Designing a nanobody against a GIN domain-containing adhesin

The surface covered by the binder is a patch of beta strands and adjoining loops, where exposed backbone groups lie among polar, acidic, aromatic and small hydrophobic side chains. It belongs to an auto-transporter adhesin head GIN domain-containing protein from a Verrucomicrobiota bacterium, and the sequence used may be just one domain. The binder is a 125-residue nanobody. All structures and binding effects here come from computational prediction, and none is measured.

Target sequence: MSLAGCNSQSGSIIEESLERVYPIEANADITVQNEDGAVLVYGSNTNELQIHATKKAYSSRRLKEIAIDVSVHATTVSIGTKFPPKRRWALTDHSGTVDYTIVLPATTNLQQLRLAAGEILVDGMRGLQQS

Starting nanobody: QVQLVESGGGLVQAGGSLRLACIASGRGVSTATMAWFRQAPGKEREFVAAINGSGDRTYYGESVKGRFTISRDNAKNTVYLQMNRLKPEDTAVYFCAASRLRLPVSDNPALYAFWGQGTQVTVSS

Here is the predicted structure of the unmutated complex.
Amino acid sequence: MSLAGCNSQSGSIIEESLERVYPIEANADITVQNEDGAVLVYGSNTNELQIHATKKAYSSRRLKEIAIDVSVHATTVSIGTKFPPKRRWALTDHSGTVDYTIVLPATTNLQQLRLAAGEILVDGMRGLQQS
Amino acid sequence: QVQLVESGGGLVQAGGSLRLACIASGRGVSTATMAWFRQAPGKEREFVAAINGSGDRTYYGESVKGRFTISRDNAKNTVYLQMNRLKPEDTAVYFCAASRLRLPVSDNPALYAFWGQGTQVTVSS
Repeated sequence: MSLAGCNSQSGSIIEESLERVYPIEANADITVQNEDGAVLVYGSNTNELQIHATKKAYSSRRLKEIAIDVSVHATTVSIGTKFPPKRRWALTDHSGTVDYTIVLPATTNLQQLRLAAGEILVDGMRGLQQS
Repeated sequence: QVQLVESGGGLVQAGGSLRLACIASGRGVSTATMAWFRQAPGKEREFVAAINGSGDRTYYGESVKGRFTISRDNAKNTVYLQMNRLKPEDTAVYFCAASRLRLPVSDNPALYAFWGQGTQVTVSS
């Protein structure tokens, strides 16, 4: 969809934040996958999934290429970071991190949490098998 | 570094009202998620209310929902707790808390990195 436009690199980090809120089942199974960045998870006495995510990159084009996918199906929730397929002629812009802060009902089960590089923290989950 | 100073506590009769204020200073205070917690002697700290940076999402503990209102004035870097229809069970030290960055509202105290020293509220029968 997006047309490629070359922005000159300034050496500055560009950020975009988003917040999403979903009602979810108290016993939902949660999967989180991220590439580079952080995943901080806090259990709460709530019936909602709240996601705060901050995307960071060196260019606006790269920032828009980073997708945050949230899928809620019955008792399964998936949160993931997605990059588009690599373009054959794309060269060197490897920038891109996503920092997640996620609030879940403490009763839900954090089935999988994967991060390629960065920091993971999980606090206050009663359903967690082991972090 | 963020600093939080509570005020407005005191002695009030049951059925009365008080308004607590929490003045925040430091970098990023206008975007921080803010909350009130309370602790009565011999009890665990209890979540009271939270508000996000923009002020458009709030969350209340069940024991105070409908009686207490959290609000914020980002021009003054101040968060308020309006407490109406106070009961003796509301007697506690009330603490203001703040997150490091723009984060979701939550009753989990671990989300909040900065804490005030607290203000005493005493509700007499």

Residues are numbered sequentially along each chain, without an antibody numbering scheme. At the start, the binder's CDR3 loop makes most of the contacts, reaching the target from Tyr42 to Asn45 and at Gln50, His52, Thr101, Val103 and Asp123. CDR2 meets the target's Asn45 and Glu48. Each variant is one edit to the binder, compared with the best design so far, and an edit is carried forward only if it comes out ahead.

1. The edit p.Tyr59Ala, in CDR2, is predicted to bind worse than the starting design. The binder's tyrosine hydrogen-bonds to the backbone of target Asn45, and the alanine variant cannot be placed on the target with confidence. A methyl group has neither the reach nor the hydroxyl of tyrosine, which probably accounts for the loss.

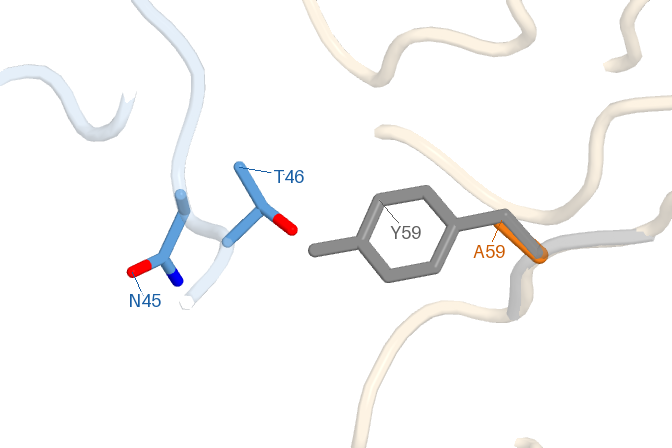
The edit p.Tyr59Ala near target Asn45 and Thr46, with the old side chain gray, the new one orange and target residues blue. Each close-up shows one of several predicted models, with close polar atoms joined by dashes; the text counts only contacts that most of the models share.

2. With p.Arg102Asn, in CDR3, predicted binding is weaker. Arg102 uses its backbone to hydrogen-bond to target His52, whereas the variant has no reliable bound structure. Asparagine offers the same backbone groups, so the contact alone does not explain the result. The side chain may influence the shape of the loop.

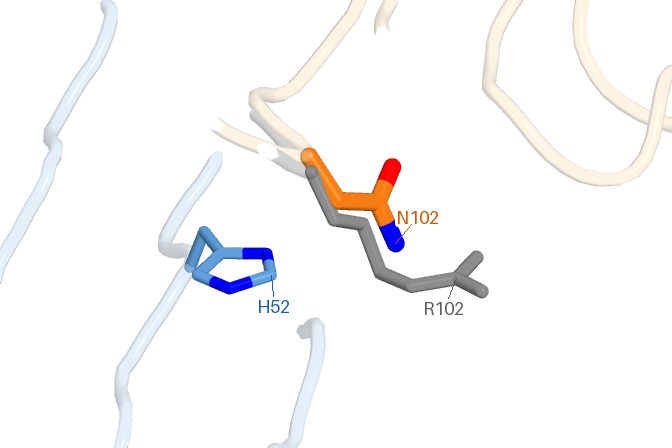
The edit p.Arg102Asn beside target His52.

3. The CDR3 variant p.Ser106Gly comes out behind in the prediction. Serine hydrogen-bonds to target Ser44 and rests against target Val103, but with glycine the binding position becomes uncertain. Removing the side chain takes away a hydroxyl and frees the backbone, and either change could loosen the loop's fit.

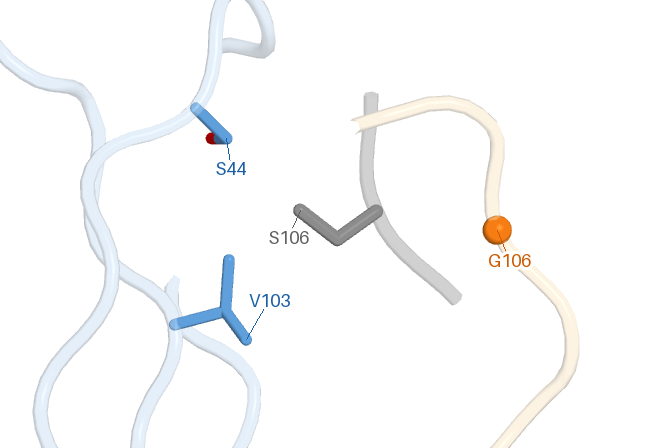
The edit p.Ser106Gly with target Ser44 and Val103.

4. Next in CDR3, p.Asp107Ile is predicted to be deleterious. The aspartate lies against target Ser44 and Asn45, hydrogen-bonding to the former and to the backbone of the latter. No dependable complex emerges for isoleucine, whose side chain is about as long but cannot accept hydrogen bonds. This spot appears to need polar atoms.

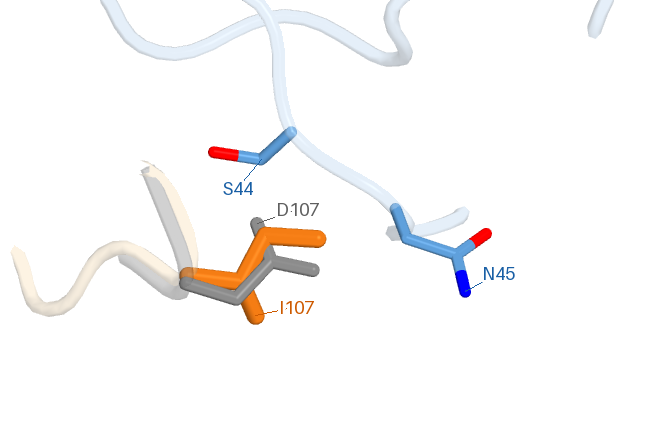
The edit p.Asp107Ile next to target Ser44 and Asn45.

5. For p.Arg57His, in CDR2, predicted binding is weaker. Arginine forms a salt bridge with target Glu48, while the histidine variant finds no convincing placement. Histidine is shorter and mostly uncharged at neutral pH, so it is probably a poor partner for that carboxylate.

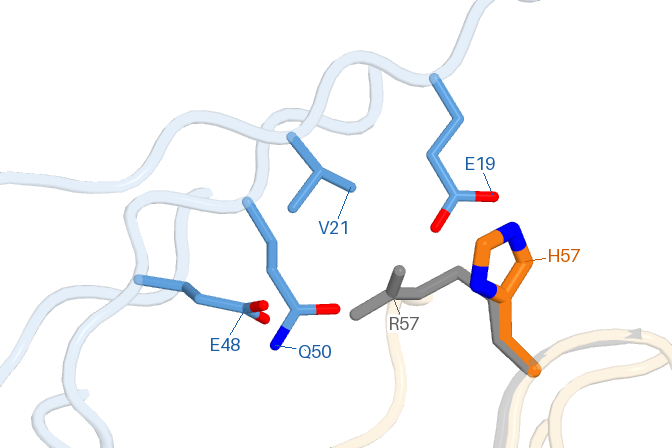
The edit p.Arg57His with target Glu19, Val21, Glu48 and Gln50.

6. The CDR1 variant p.Thr31Arg comes out ahead of the starting design in the prediction. Neither threonine nor arginine touches the target consistently, so direct contacts do not explain the gain. An effect on loop conformation or overall charge is possible. The edit is carried forward into the best design so far.

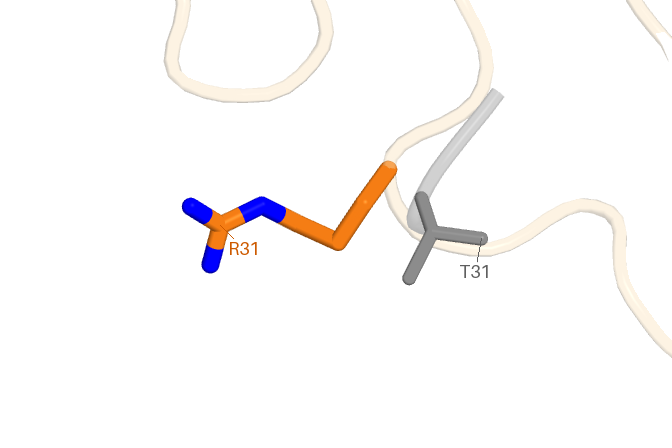
The edit p.Thr31Arg, with no target residue close enough to draw.

7. Made on this Arg31 design, the CDR3 edit p.Ser99Thr is predicted to bind much worse. Ser99 has no stable contact with the target, yet one added methyl group leaves the complex poorly defined. The contacts offer no explanation, although a branched side chain might disturb the way CDR3 folds against the nanobody.

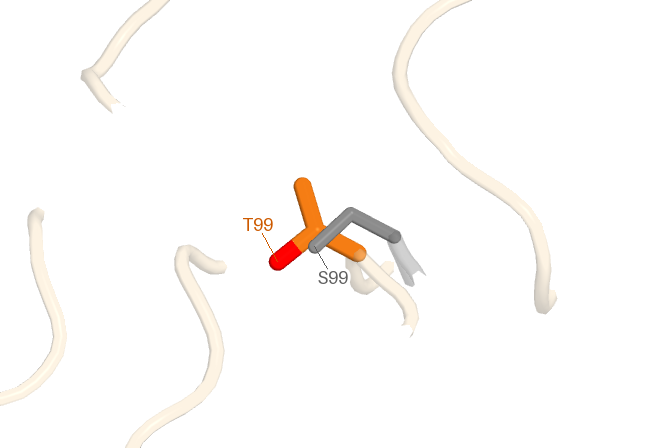
The edit p.Ser99Thr, with no target residue within drawing range.

8. The edit p.Ser106Gln is predicted to be strongly deleterious. Serine's hydrogen bond to target Ser44 and its packing against target Val103 give way to an uncertain binding arrangement. Glutamine is polar too, but considerably longer. Together with the glycine variant, this suggests a position suited to a small side chain bearing a hydroxyl.

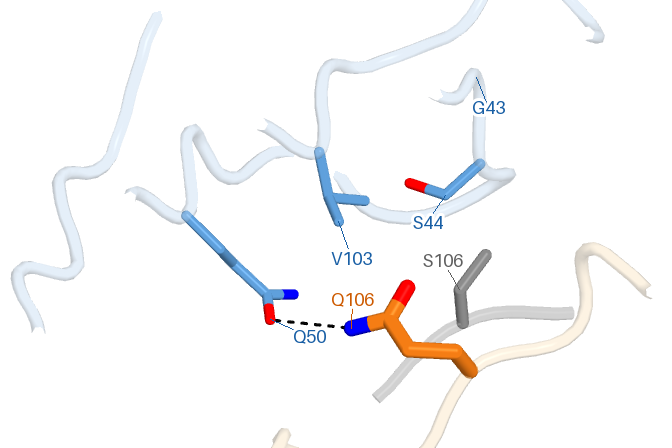
The edit p.Ser106Gln among target Gly43, Ser44, Gln50 and Val103.

9. With p.Ala110Tyr, in CDR3, the design falls far behind in the prediction. Alanine sits against target Tyr42 and Asp123, and the tyrosine variant does not settle reliably on the target. An aromatic ring can stack on another when there is room, but here the space probably admits little more than a methyl group.

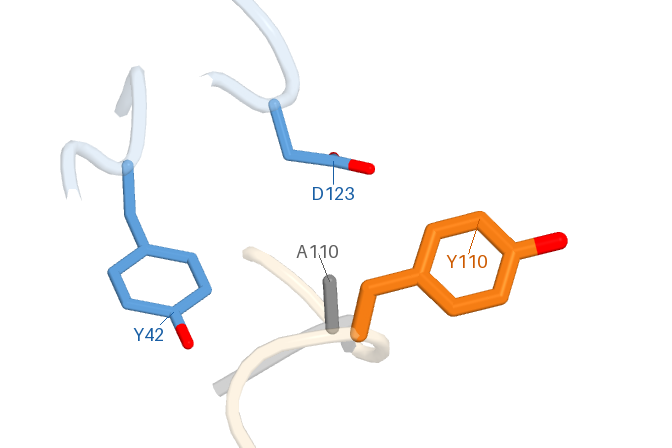
The edit p.Ala110Tyr facing target Tyr42 and Asp123.

10. Predicted binding is much weaker for p.Asp107Glu. Aspartate touches and hydrogen-bonds to target Ser44 and also bonds to the backbone of target Asn45, whereas glutamate yields no trustworthy complex. The charge is unchanged, so the extra methylene likely carries the carboxylate past its partners. Isoleucine and glutamate together suggest that both polarity and length matter.

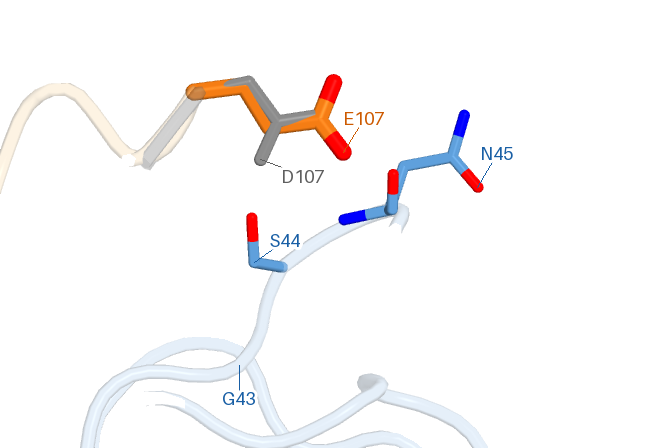
The edit p.Asp107Glu alongside target Gly43, Ser44 and Asn45.

11. The CDR3 variant p.Asn108Ser is predicted to bind far worse. Asparagine leans on target Tyr42 and hydrogen-bonds to the backbones of target Gly43 and Asp123, as well as to the Asp123 side chain. With serine, the binder's position is in doubt. An amide can donate and accept bonds in several directions, and a shorter hydroxyl side chain probably cannot span these partners.

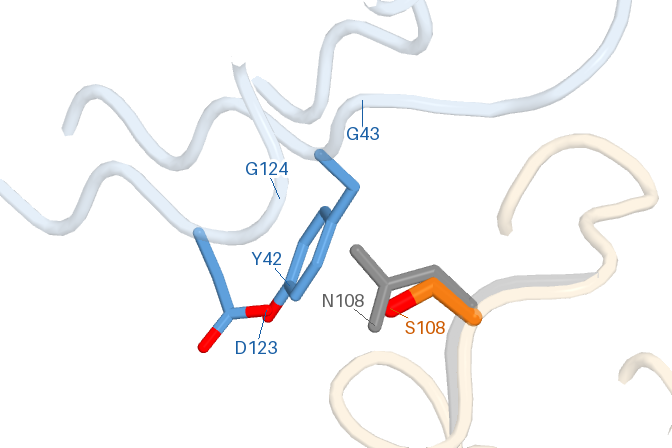
The edit p.Asn108Ser with target Tyr42, Gly43, Asp123 and Gly124.

12. Tried again, now alongside Arg31, p.Arg57His comes out far behind in the prediction. In this design Arg57 lies against target Val21 as well as pairing with target Glu48, and histidine again gives no credible bound structure. Both results point to a long, positive side chain, whose carbon stem can cover a hydrophobic neighbour while its tip meets the acid.

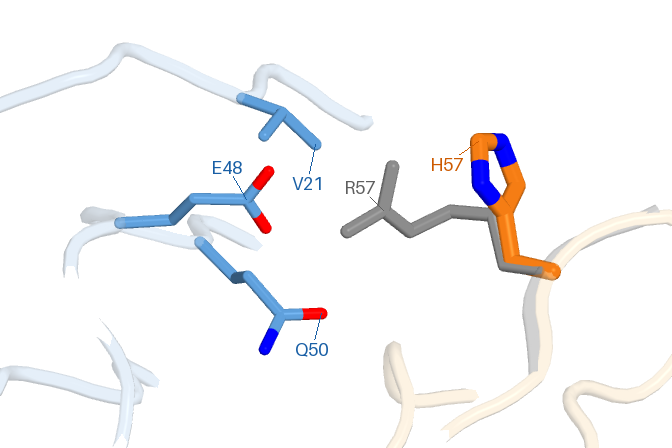
The edit p.Arg57His near target Val21, Glu48 and Gln50.

13. For p.Asn108Gly, the predicted effect is strongly deleterious. Glycine has no side chain to take over asparagine's packing on target Tyr42 or its hydrogen bonds to target Gly43 and Asp123, and the complex is left unresolved. As with serine, the likely problem is losing an amide that links separate stretches of the target chain.

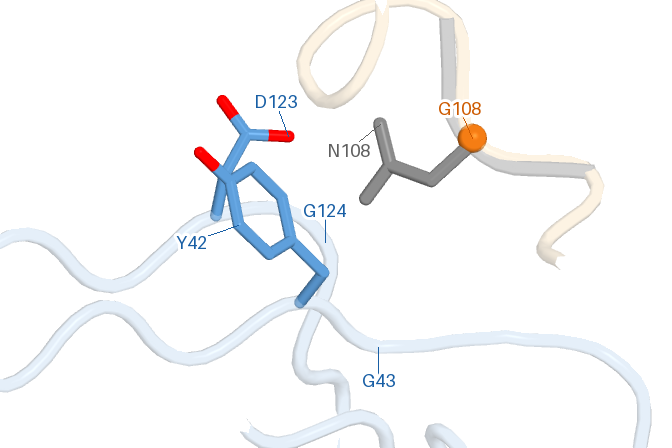
The edit p.Asn108Gly beside target Tyr42, Gly43, Asp123 and Gly124.

14. The CDR3 edit p.Leu111Ile makes predicted binding much weaker. Leucine nestles against target Tyr42, but its isomer cannot be positioned with any certainty. Isoleucine is similarly hydrophobic and branches closer to the backbone, so shape seems to decide the result, either against the ring or within the loop.

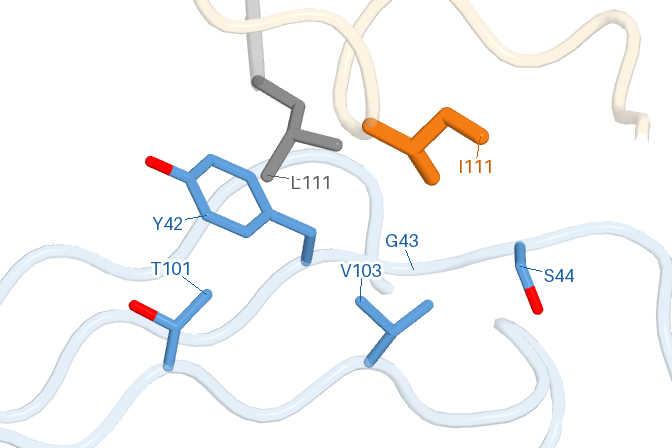
The edit p.Leu111Ile with target Tyr42, Gly43, Ser44, Thr101 and Val103.

15. With p.Leu103Met, in CDR3, predicted binding is much stronger. The binder's leucine touches target Thr101, whereas methionine lies against target Glu19, Gln50 and Ile51. Elsewhere, binder Tyr59 gains packing against target Thr46, and binder Ser106 loses its packing against target Val103. The flexible, unbranched methionine plausibly fits along the strands where leucine cannot, with the interface adjusting around it. This edit joins Arg31 in the best design so far.

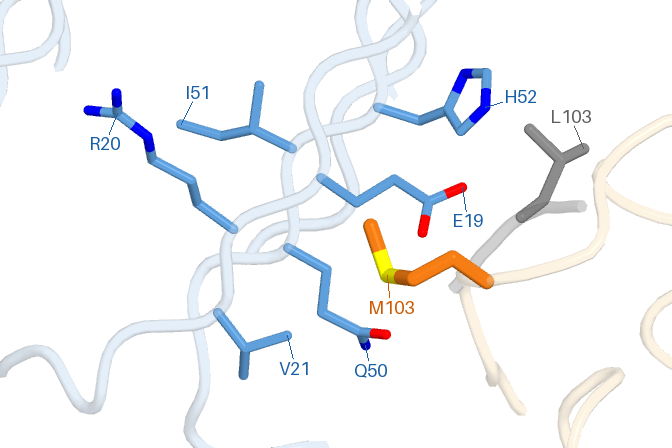
The edit p.Leu103Met among target Glu19, Arg20, Val21, Gln50, Ile51 and His52, with the old binder laid onto the new pose.

16. On the design carrying Arg31 and Met103, p.Tyr59Leu is predicted to bind much worse. Tyrosine now both hydrogen-bonds to the backbone of target Asn45 and rests on target Thr46, while the leucine variant lacks a well-defined binding mode. Leucine keeps some hydrophobic bulk but, like alanine, has no ring or hydroxyl, so bulk alone is probably insufficient.

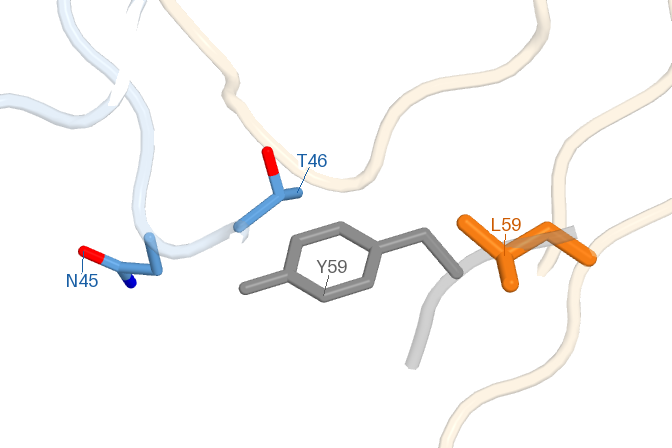
The edit p.Tyr59Leu next to target Asn45 and Thr46.

17. Repeated in this newer design, p.Asp107Glu ends up far behind in the prediction. Aspartate here hydrogen-bonds to target Ser44 and to both the side chain and backbone of target Asn45, against which it also packs. Glutamate once more gives no secure placement, supporting the inference that this polar site requires a short reach.

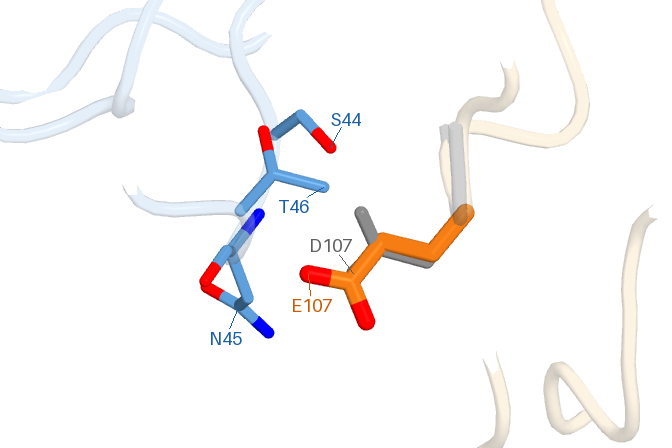
The edit p.Asp107Glu with target Ser44, Asn45 and Thr46.

18. The CDR1 edit p.Thr33Ser is predicted to be beneficial. Neither residue makes a persistent contact with the target, so the contacts leave the gain unexplained. Dropping a methyl group might give neighbouring loops more room to settle. The edit is kept.

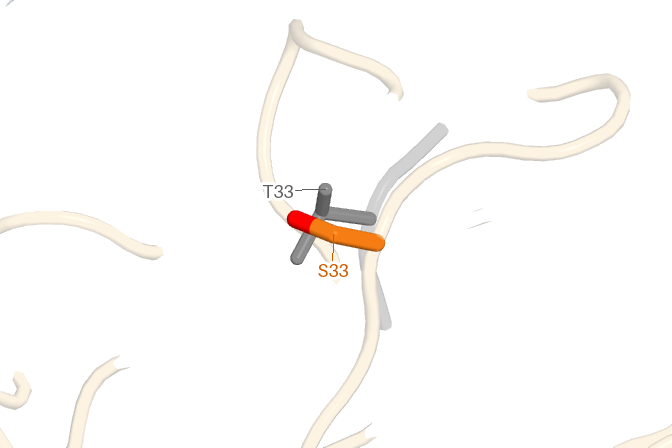
The edit p.Thr33Ser, with no target residue near enough to show.

The best design overall combines p.Thr31Arg, p.Thr33Ser and p.Leu103Met. It is predicted to bind much better than the start, and its interface is modelled with confidence.

Final nanobody: QVQLVESGGGLVQAGGSLRLACIASGRGVSRASMAWFRQAPGKEREFVAAINGSGDRTYYGESVKGRFTISRDNAKNTVYLQMNRLKPEDTAVYFCAASRLRMPVSDNPALYAFWGQGTQVTVSS

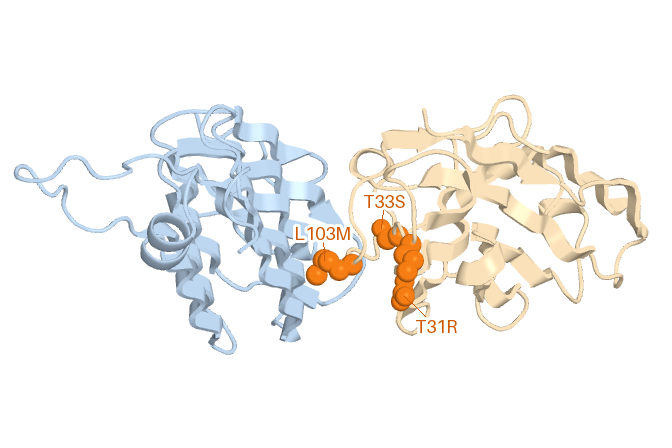
The whole final complex, with the target pale blue, the binder pale orange and side chains that differ from the start as orange spheres.

For this target, the predictions favor a CDR3 that satisfies the polar groups of target Gly43, Ser44, Asn45 and Asp123 with short side chains: serine at binder position 106, aspartate at 107 and asparagine at 108. Against target Tyr42 they favor a small alanine at 110 and leucine at 111. Along the strands they favor a flexible methionine at binder position 103, which finally covers target Glu19, Gln50, Ile51 and His52. The final model also has binder Leu101 against target His52 and Thr101, and the backbone of binder Val105 bonded to target Gln50, although neither position was varied.

In CDR2, the predictions favor arginine at 57, pairing with target Glu48 and reaching Val21 and Gln50, and tyrosine at 59 against target Asn45 and Thr46. They also prefer binder Arg31, Ser33, Ser99 and Arg102 to the alternatives tried, for reasons the contacts do not reveal. The changes to avoid, as predicted, are stripping away hydrogen-bonding groups, losing the charge at 57 and adding bulk at 106 or 110. Even conservative edits deserve caution, since lengthening Asp107 or altering the branching at 99 or 111 greatly weakens predicted binding.